# Nanobody substitutions against Paenibacillus YjcQ

Target, the YjcQ protein: MKIKKNEAIMYLILKYIEQEEDPEFRKIDVEKKDFHAALEKINEAGLATNITFSRGSLLHRIKVAFTNGSRLTQAGRYFITDFESRVD

Starting nanobody, numbered sequentially along the chain: DVQLVESGGGLVQPGGSLRLSCAASGFLFGLYTMGWFRQAPGKEREFIGTISPIIGNTWYAVSEKGRFTISRDNSKNTLYLQMNSLRPEDTAVYYCARAALLSRGGDYDYWGQGTLVTVSS

Computed backbone of the complex, before any changes:
């Protein structure tokens, strides 16, 4: 029942989106790279809409992420519910 | 049910050290900012410090002046307070507390029952 760091960050991002508040790496108190990685996984898994990334040159890291207007999908709501069910 | 249970309190001589623990259950401990507080007899509850959920960044009230260290072990659902160079004025009941989800501090929604620390001169 251990919580992986990336899942914890994904969960907190989705909770901010659920509350219609912008998620930010400083609000969650994590490094920008880990925040961006979690956002990328959220986008890839279709857990929220309207996530946009700005990247550097080829194969470079995400430089900026935009979540204004993001909304949970049904998959995102299921992720939250499932995650919260893991209480020990 | 959210529960926070402090332990490790007791009688200690001035200049001594003590490590308090706070066992958490009923919630996903690793997702919450946690804090330590204390209350001396006849005084208002005093904030000691806070620790963030993922990286474990800490922030301390100025009054403790580096004698106290907050840590956490998310794999054990346990919060710690290491107290060094104890003084009689540190005599108090010590409480751990959980901040509301997504709160960065200042909004604590669950409290332990406390553990008594007595520093006798």
């Amino acid at each position: 029942m251990k919580i992986k760091k990336n899942e914890a960050i994904m969960y907190l991002i989705l909770k901010y989106i659920e509350q219609e508040e912008d998620p930010e790496f400083r609000k969650i108190d994590v490094e920008k790279k880990d925040f961006h990685a979690a956002l990328e996984k959220i986008n890839e898994a279709g857990l929220a809409t309207n996530i946009t990334f700005s990247r550097g040159s080829l194969l470079h890291r995400i430089k900026v992420a935009f979540t204004n207007g993001s909304r949970l999908t049904q998959a995102g709501r299921y992720f939250i519910t499932d995650f919260e069910s893991r209480v020990d | 049910d959210v529960q926070l249970v402090e332990s490790g309190g007791g009688l200690v001589q001035p200049g001594g050290s003590l490590r308090l623990s706070c066992a958490a259950s009923g919630f996903l401990f690793g997702l919450y900012t946690m804090g330590w507080f204390r209350q001396a007899p006849g005084k208002e509850r005093e904030f000691i410090g806070t620790i963030s959920p993922i990286i474990g960044n800490t922030w301390y009230a100025v009054s403790e002046k580096g004698r106290f260290t907050i840590s956490r072990d998310n794999s054990k659902n346990t919060l710690y307070l290491q107290m060094n160079s104890l003084r009689p004025e540190d005599t108090a009941v010590y409480y751990c507390a959980r901040a509301a989800l997504l709160s960065r501090g200042g909004d604590y929604d669950y409290w332990g029952q406390g553990t008594l620390v007595t520093v006798s001169s």

None of these binders has been made or tested; all structures and binding effects are predictions.

## CDR3 and CDR1 against the target helices

Q: Binder L102 rests against target K15 and Y16, and its backbone hydrogen-bonds to Y16. Gain, loss or no change from L102H?

A: A large predicted loss, so the starting design remains the reference. The variant cannot be placed reliably on the target. A polar ring may be a poor replacement for leucine against the lysine's hydrocarbon stem and the tyrosine.

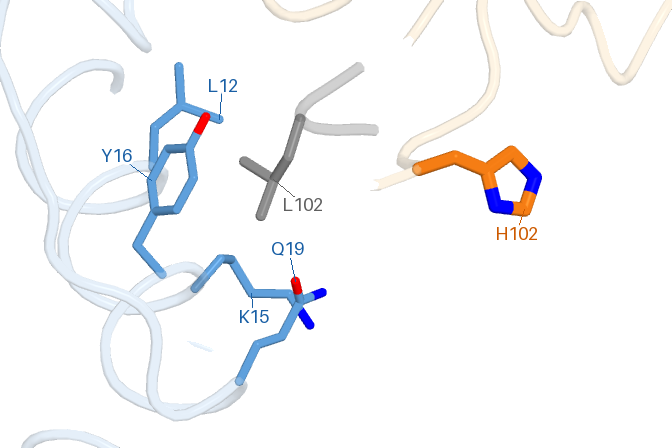
L102H overlaid on the reference pose, with the old side chain gray, the new one orange and target L12, K15, Y16 and Q19 blue. Here and below, any dashes link polar atoms that lie close in one sampled model; the text counts only contacts that most of the models share.

Q: Binder L31 sits against target A8, Y11 and F83. Does L31V hurt or help binding?

A: It helps predicted binding, and this variant becomes the reference. Valine touches the same three residues, so the contacts alone do not explain the gain. Its shorter side chain may fit this hydrophobic patch more comfortably.

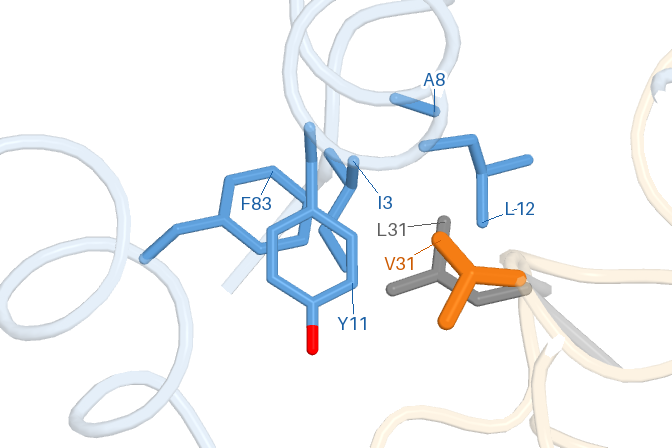
L31V among target I3, A8, Y11, L12 and F83.

Q: Binder V31 meets target A8, Y11 and F83, while binder L102 meets target K15 and Y16. Do V31N and L102F together weaken or strengthen the grip?

A: They greatly weaken the predicted grip and are dropped. No dependable binding pose emerges. Either a polar amide in a hydrophobic patch or a bulky ring at 102 could be responsible.

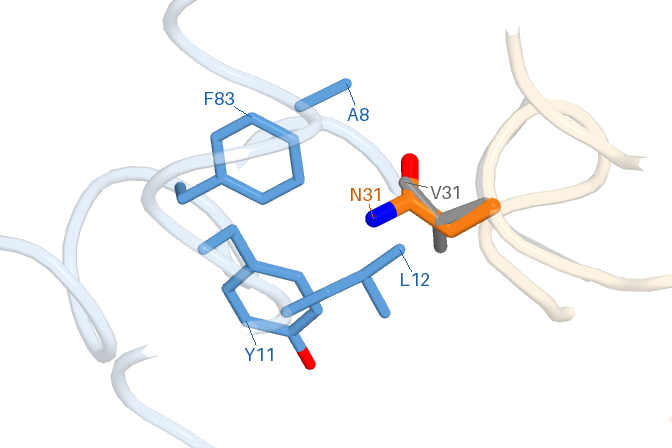
V31N with target A8, Y11, L12 and F83.

Q: Binder L28 contacts target I3, F83, R86 and V87, and binder L102 still lies on target K15 and Y16. Do L28R and L102Y tend to improve or spoil binding?

A: They are predicted to spoil it badly, so the reference stands. The binder's placement becomes uncertain. Arginine might repel target R86 and tyrosine might crowd its site, but the effects cannot be separated.

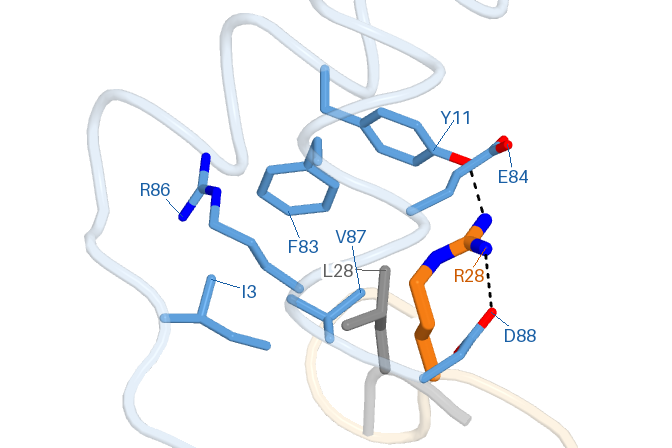
L28R with target I3, F83, E84, R86 and V87.

## CDR1 near the target's C terminus

Q: Binder L28 lies against target I3, F83, R86 and V87. Gain, loss or no change from L28N?

A: Essentially no predicted change, and leucine stays. Asparagine keeps contact with target I3 and F83 and hydrogen-bonds to the R86 backbone, perhaps offsetting lost packing. Elsewhere, binder V31 reaches target L12, while binder I54 leaves target A8.

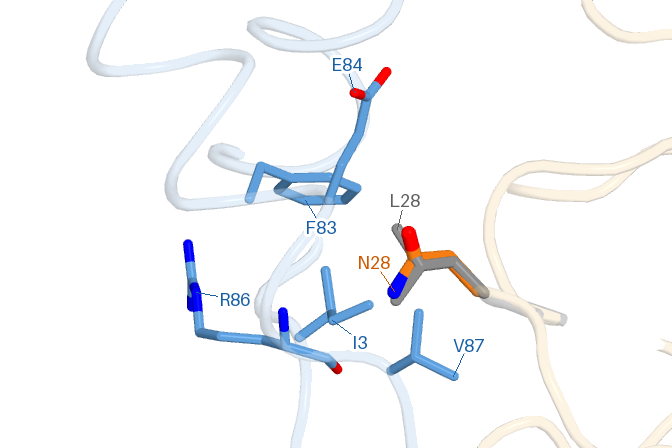
L28N beside target I3, F83, R86 and V87.

Q: Binder F27 only grazes target V87. Does F27Y hurt or help binding?

A: Neither, by prediction, so the reference is unchanged. Tyrosine brushes the same residue, and its added hydroxyl probably has little to engage.

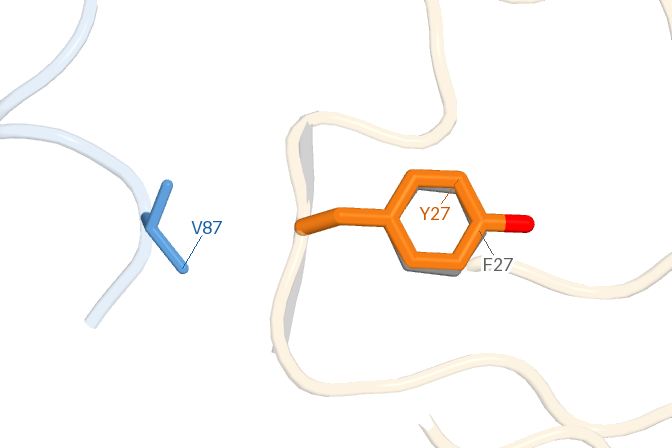
F27Y beside target V87.

## CDR3 position 101 and the interface rim

Q: Binder I55 touches target D29, and binder L101 lies against target Y11 and K15. Do I55H and L101S weaken or strengthen the grip?

A: They sharply weaken the modelled grip, and neither is kept. The binder adopts a different pose, with H55 touching and hydrogen-bonding to target D88, while binder S101 has no lasting partner. Losing leucine's packing may destabilize the original pose, though histidine could also contribute.

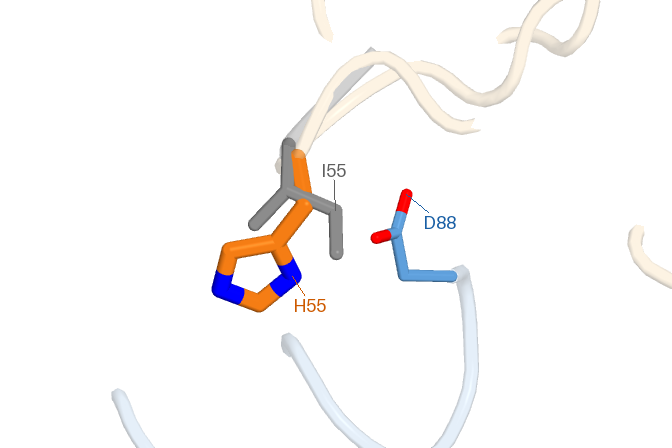
I55H near target D88, with the reference binder overlaid on the variant's pose.

Q: Binder G26 skims target V87, while binder L101 contacts target Y11 and K15. Do G26A and L101T improve or spoil binding?

A: They severely spoil predicted binding and are discarded. Alanine still skims target V87, but threonine makes no stable contact. Binder L28 loses target R86, and binder I54 loses target A8. Both small polar replacements at 101 disengage, suggesting that leucine's reach matters, although neither is tried alone.

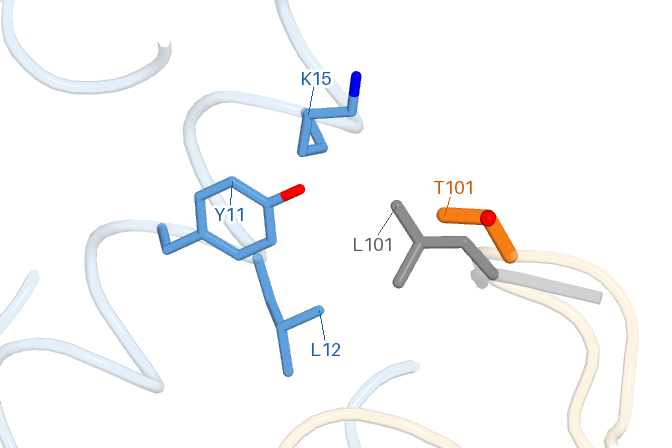
L101T with target Y11, L12 and K15.

## The hydrophobic patch and its surroundings

Q: Binder G30 has no consistent contact with the target. Gain, loss or no change from G30I?

A: A predicted gain, and G30I joins L31V in the reference. Isoleucine settles against target I3 and A8, plausibly burying nonpolar surface that glycine cannot reach. Binder V31 adds target L12, while binder L28 gives up target I3.

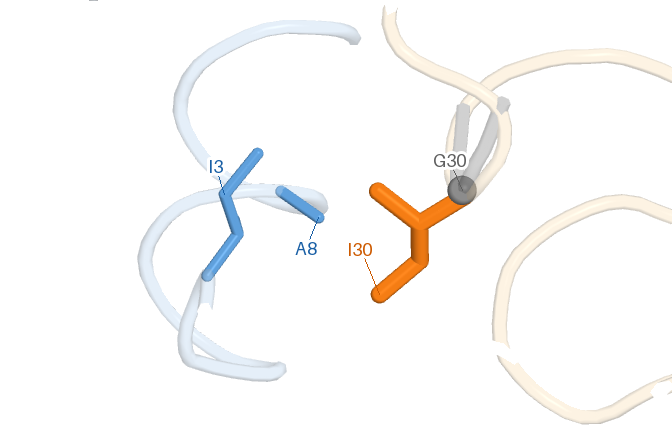
G30I beside target I3 and A8.

Q: Binder L28 now meets target F83, E84, R86 and V87, and binder V31 meets target A8, Y11, L12 and F83. Do L28Y and V31Y hurt or help?

A: They hurt predicted binding greatly, so the reference holds. There is no trustworthy pose to inspect, but two large rings may overfill a patch suited to smaller side chains.

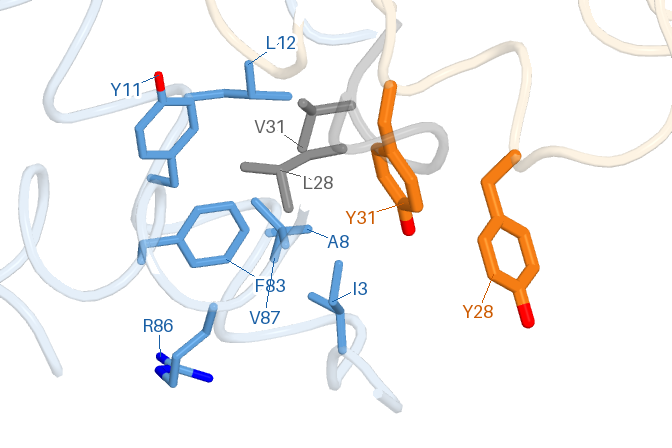
V31Y and L28Y with target A8, Y11, L12, F83, R86 and V87.

Q: Binder G26 lightly brushes target V87, and binder R104 hydrogen-bonds to the backbone of target R26 and K27. Do G26A and R104Y weaken or strengthen the grip?

A: They weaken the computed grip and are not retained. Alanine grazes target V87 and D88, while tyrosine leans on target K27 without arginine's hydrogen bonds. Losing those bonds is a plausible cause, but G26A cannot be excluded.

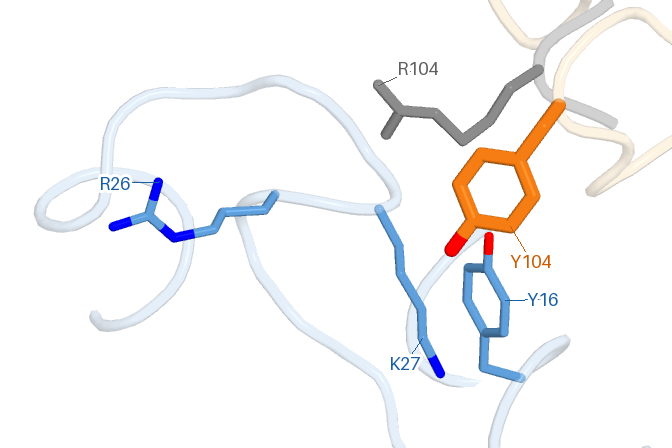
R104Y near target Y16, R26 and K27.

Q: Binder L28 covers target F83, E84, R86 and V87, beside binder V31 on target A8, Y11, L12 and F83. Do L28A and V31L improve or spoil binding?

A: They are expected to spoil it badly, and both are dropped. Alanine reaches only target V87, whereas leucine keeps valine's partners. Binder I30 loses target A8, and binder L101 loses target Y11. Reduced packing at 28 may compound the reversal of the favorable L31V substitution.

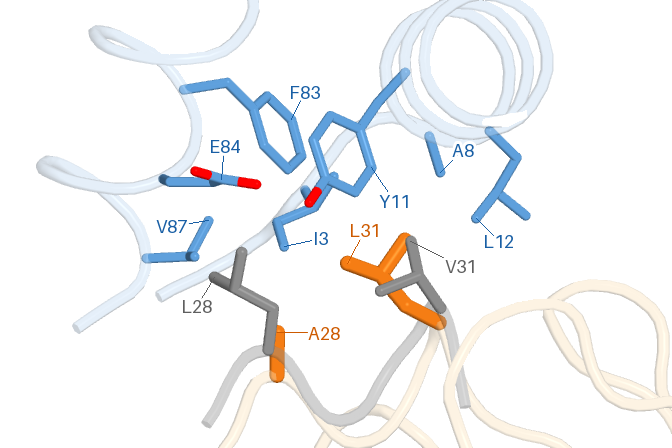
V31L and L28A with target A8, Y11, L12, F83 and V87.

Q: Binder I54 nestles against target K5, A8 and I9, while binder N57 touches and hydrogen-bonds to target D29. Gain, loss or no change from I54L with N57F?

A: A large predicted loss, leaving the reference unchanged. Leucine makes only glancing contacts, phenylalanine touches target D29 without a hydrogen bond, and binder I30 loses target A8. Altered branching at 54 and the missing amide at 57 could both matter.

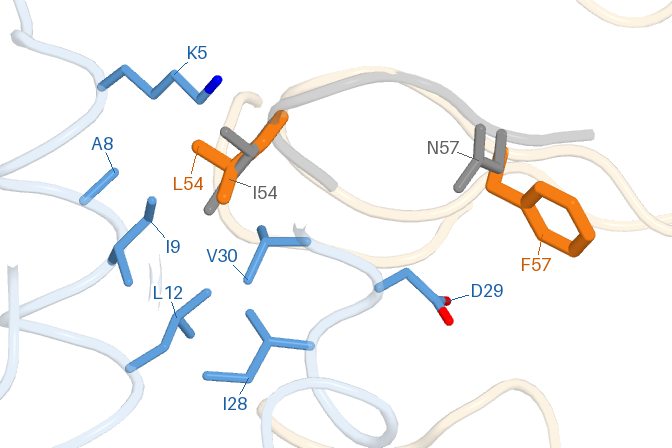
I54L and N57F with target K5, A8, I9, D29 and V30.

Q: Binder L28 rests on target F83, E84, R86 and V87. Does L28F hurt or help binding?

A: It hurts predicted binding greatly, so leucine stays. The ring keeps those partners and adds target I3, and binder I55 gains target D29. However, binder V31 loses target F83, suggesting that the extra bulk disturbs neighboring packing. More contacts need not mean a better fit.

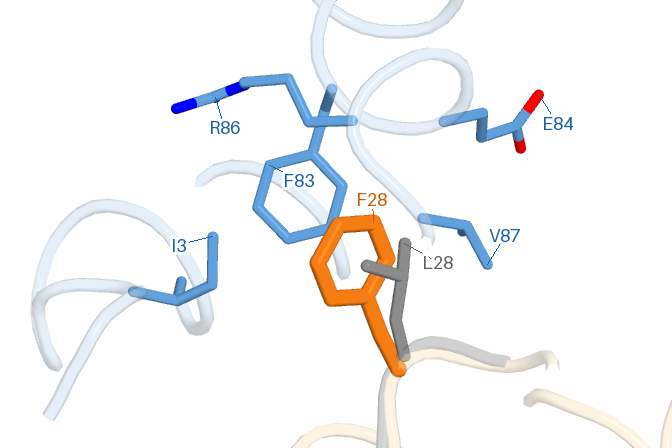
L28F among target I3, F83, E84, R86 and V87.

## CDR2 around target D29 and K5

Q: Binder S52 touches and hydrogen-bonds to target D29. Does S52V weaken or strengthen the grip?

A: It weakens the predicted grip, and serine stays. Valine still touches target D29 but has no hydroxyl to offer the carboxylate, probably making it a poorer neighbor for that charge.

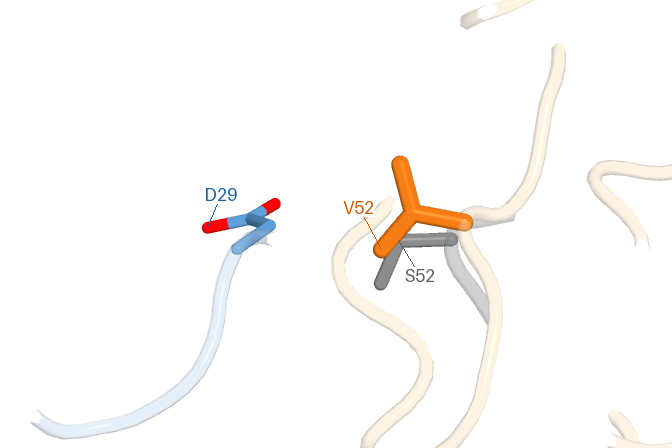
S52V beside target D29.

Q: Binder F27 grazes target V87, and binder I55 now only skims target K5, D29 and V30. Do F27Y and I55D improve or spoil binding?

A: They improve predicted binding, and both enter the reference. Tyrosine still grazes target V87, while aspartate forms a salt bridge with target K5 despite the nearby negative charge of target D34. Binder N57 gains a hydrogen bond to the target D29 backbone, and binder S52 loses its bond to D29. Since F27Y alone is neutral on an earlier reference, I55D is the likelier source of the gain.

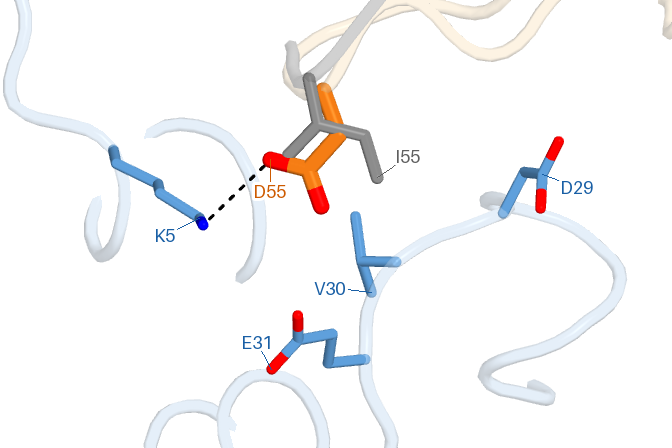
I55D with target K5, D29, V30 and E31.

## The whole interface

The best design carries F27Y, G30I, L31V and I55D. It ranks far above the start in predicted binding, and its interface is modelled with confidence.

Its sequence: DVQLVESGGGLVQPGGSLRLSCAASGYLFIVYTMGWFRQAPGKEREFIGTISPIDGNTWYAVSEKGRFTISRDNSKNTLYLQMNSLRPEDTAVYYCARAALLSRGGDYDYWGQGTLVTVSS

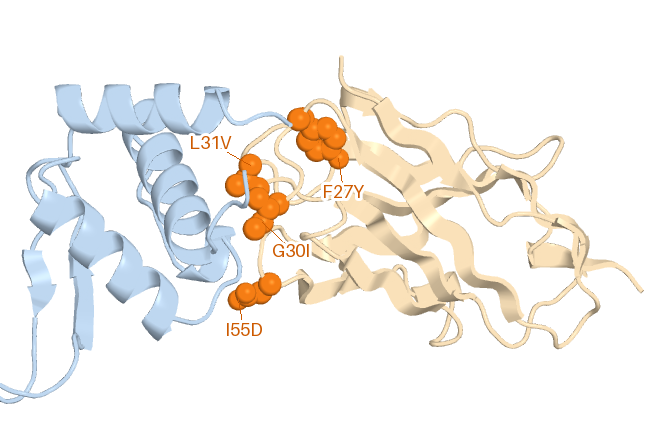
The final complex, with the target pale blue, the binder pale orange and side chains that differ from the start as orange spheres.

The predictions favor closely fitting aliphatic side chains on YjcQ's hydrophobic patch: binder I30 against target I3 and A8, and binder V31 against target A8, Y11, L12 and F83. Leucine suits binder position 28, where asparagine is tolerated in an earlier reference but phenylalanine is costly.

In CDR3, they favor binder L101 and L102 along target Y11, K15 and Y16, with binder R104 near target K27. In CDR2, they favor binder I54 for packing, small polar S52 and N57 beside target D29, and an aspartate at 55 facing target K5. The evidence for binder positions 54, 55, 57, 101 and 104 comes only from paired substitutions.

The predictions argue against rings at binder positions 28 and 102 and a nonpolar residue at 52. Less certainly, they disfavor polar or bulky residues at 31 and short polar ones at 101.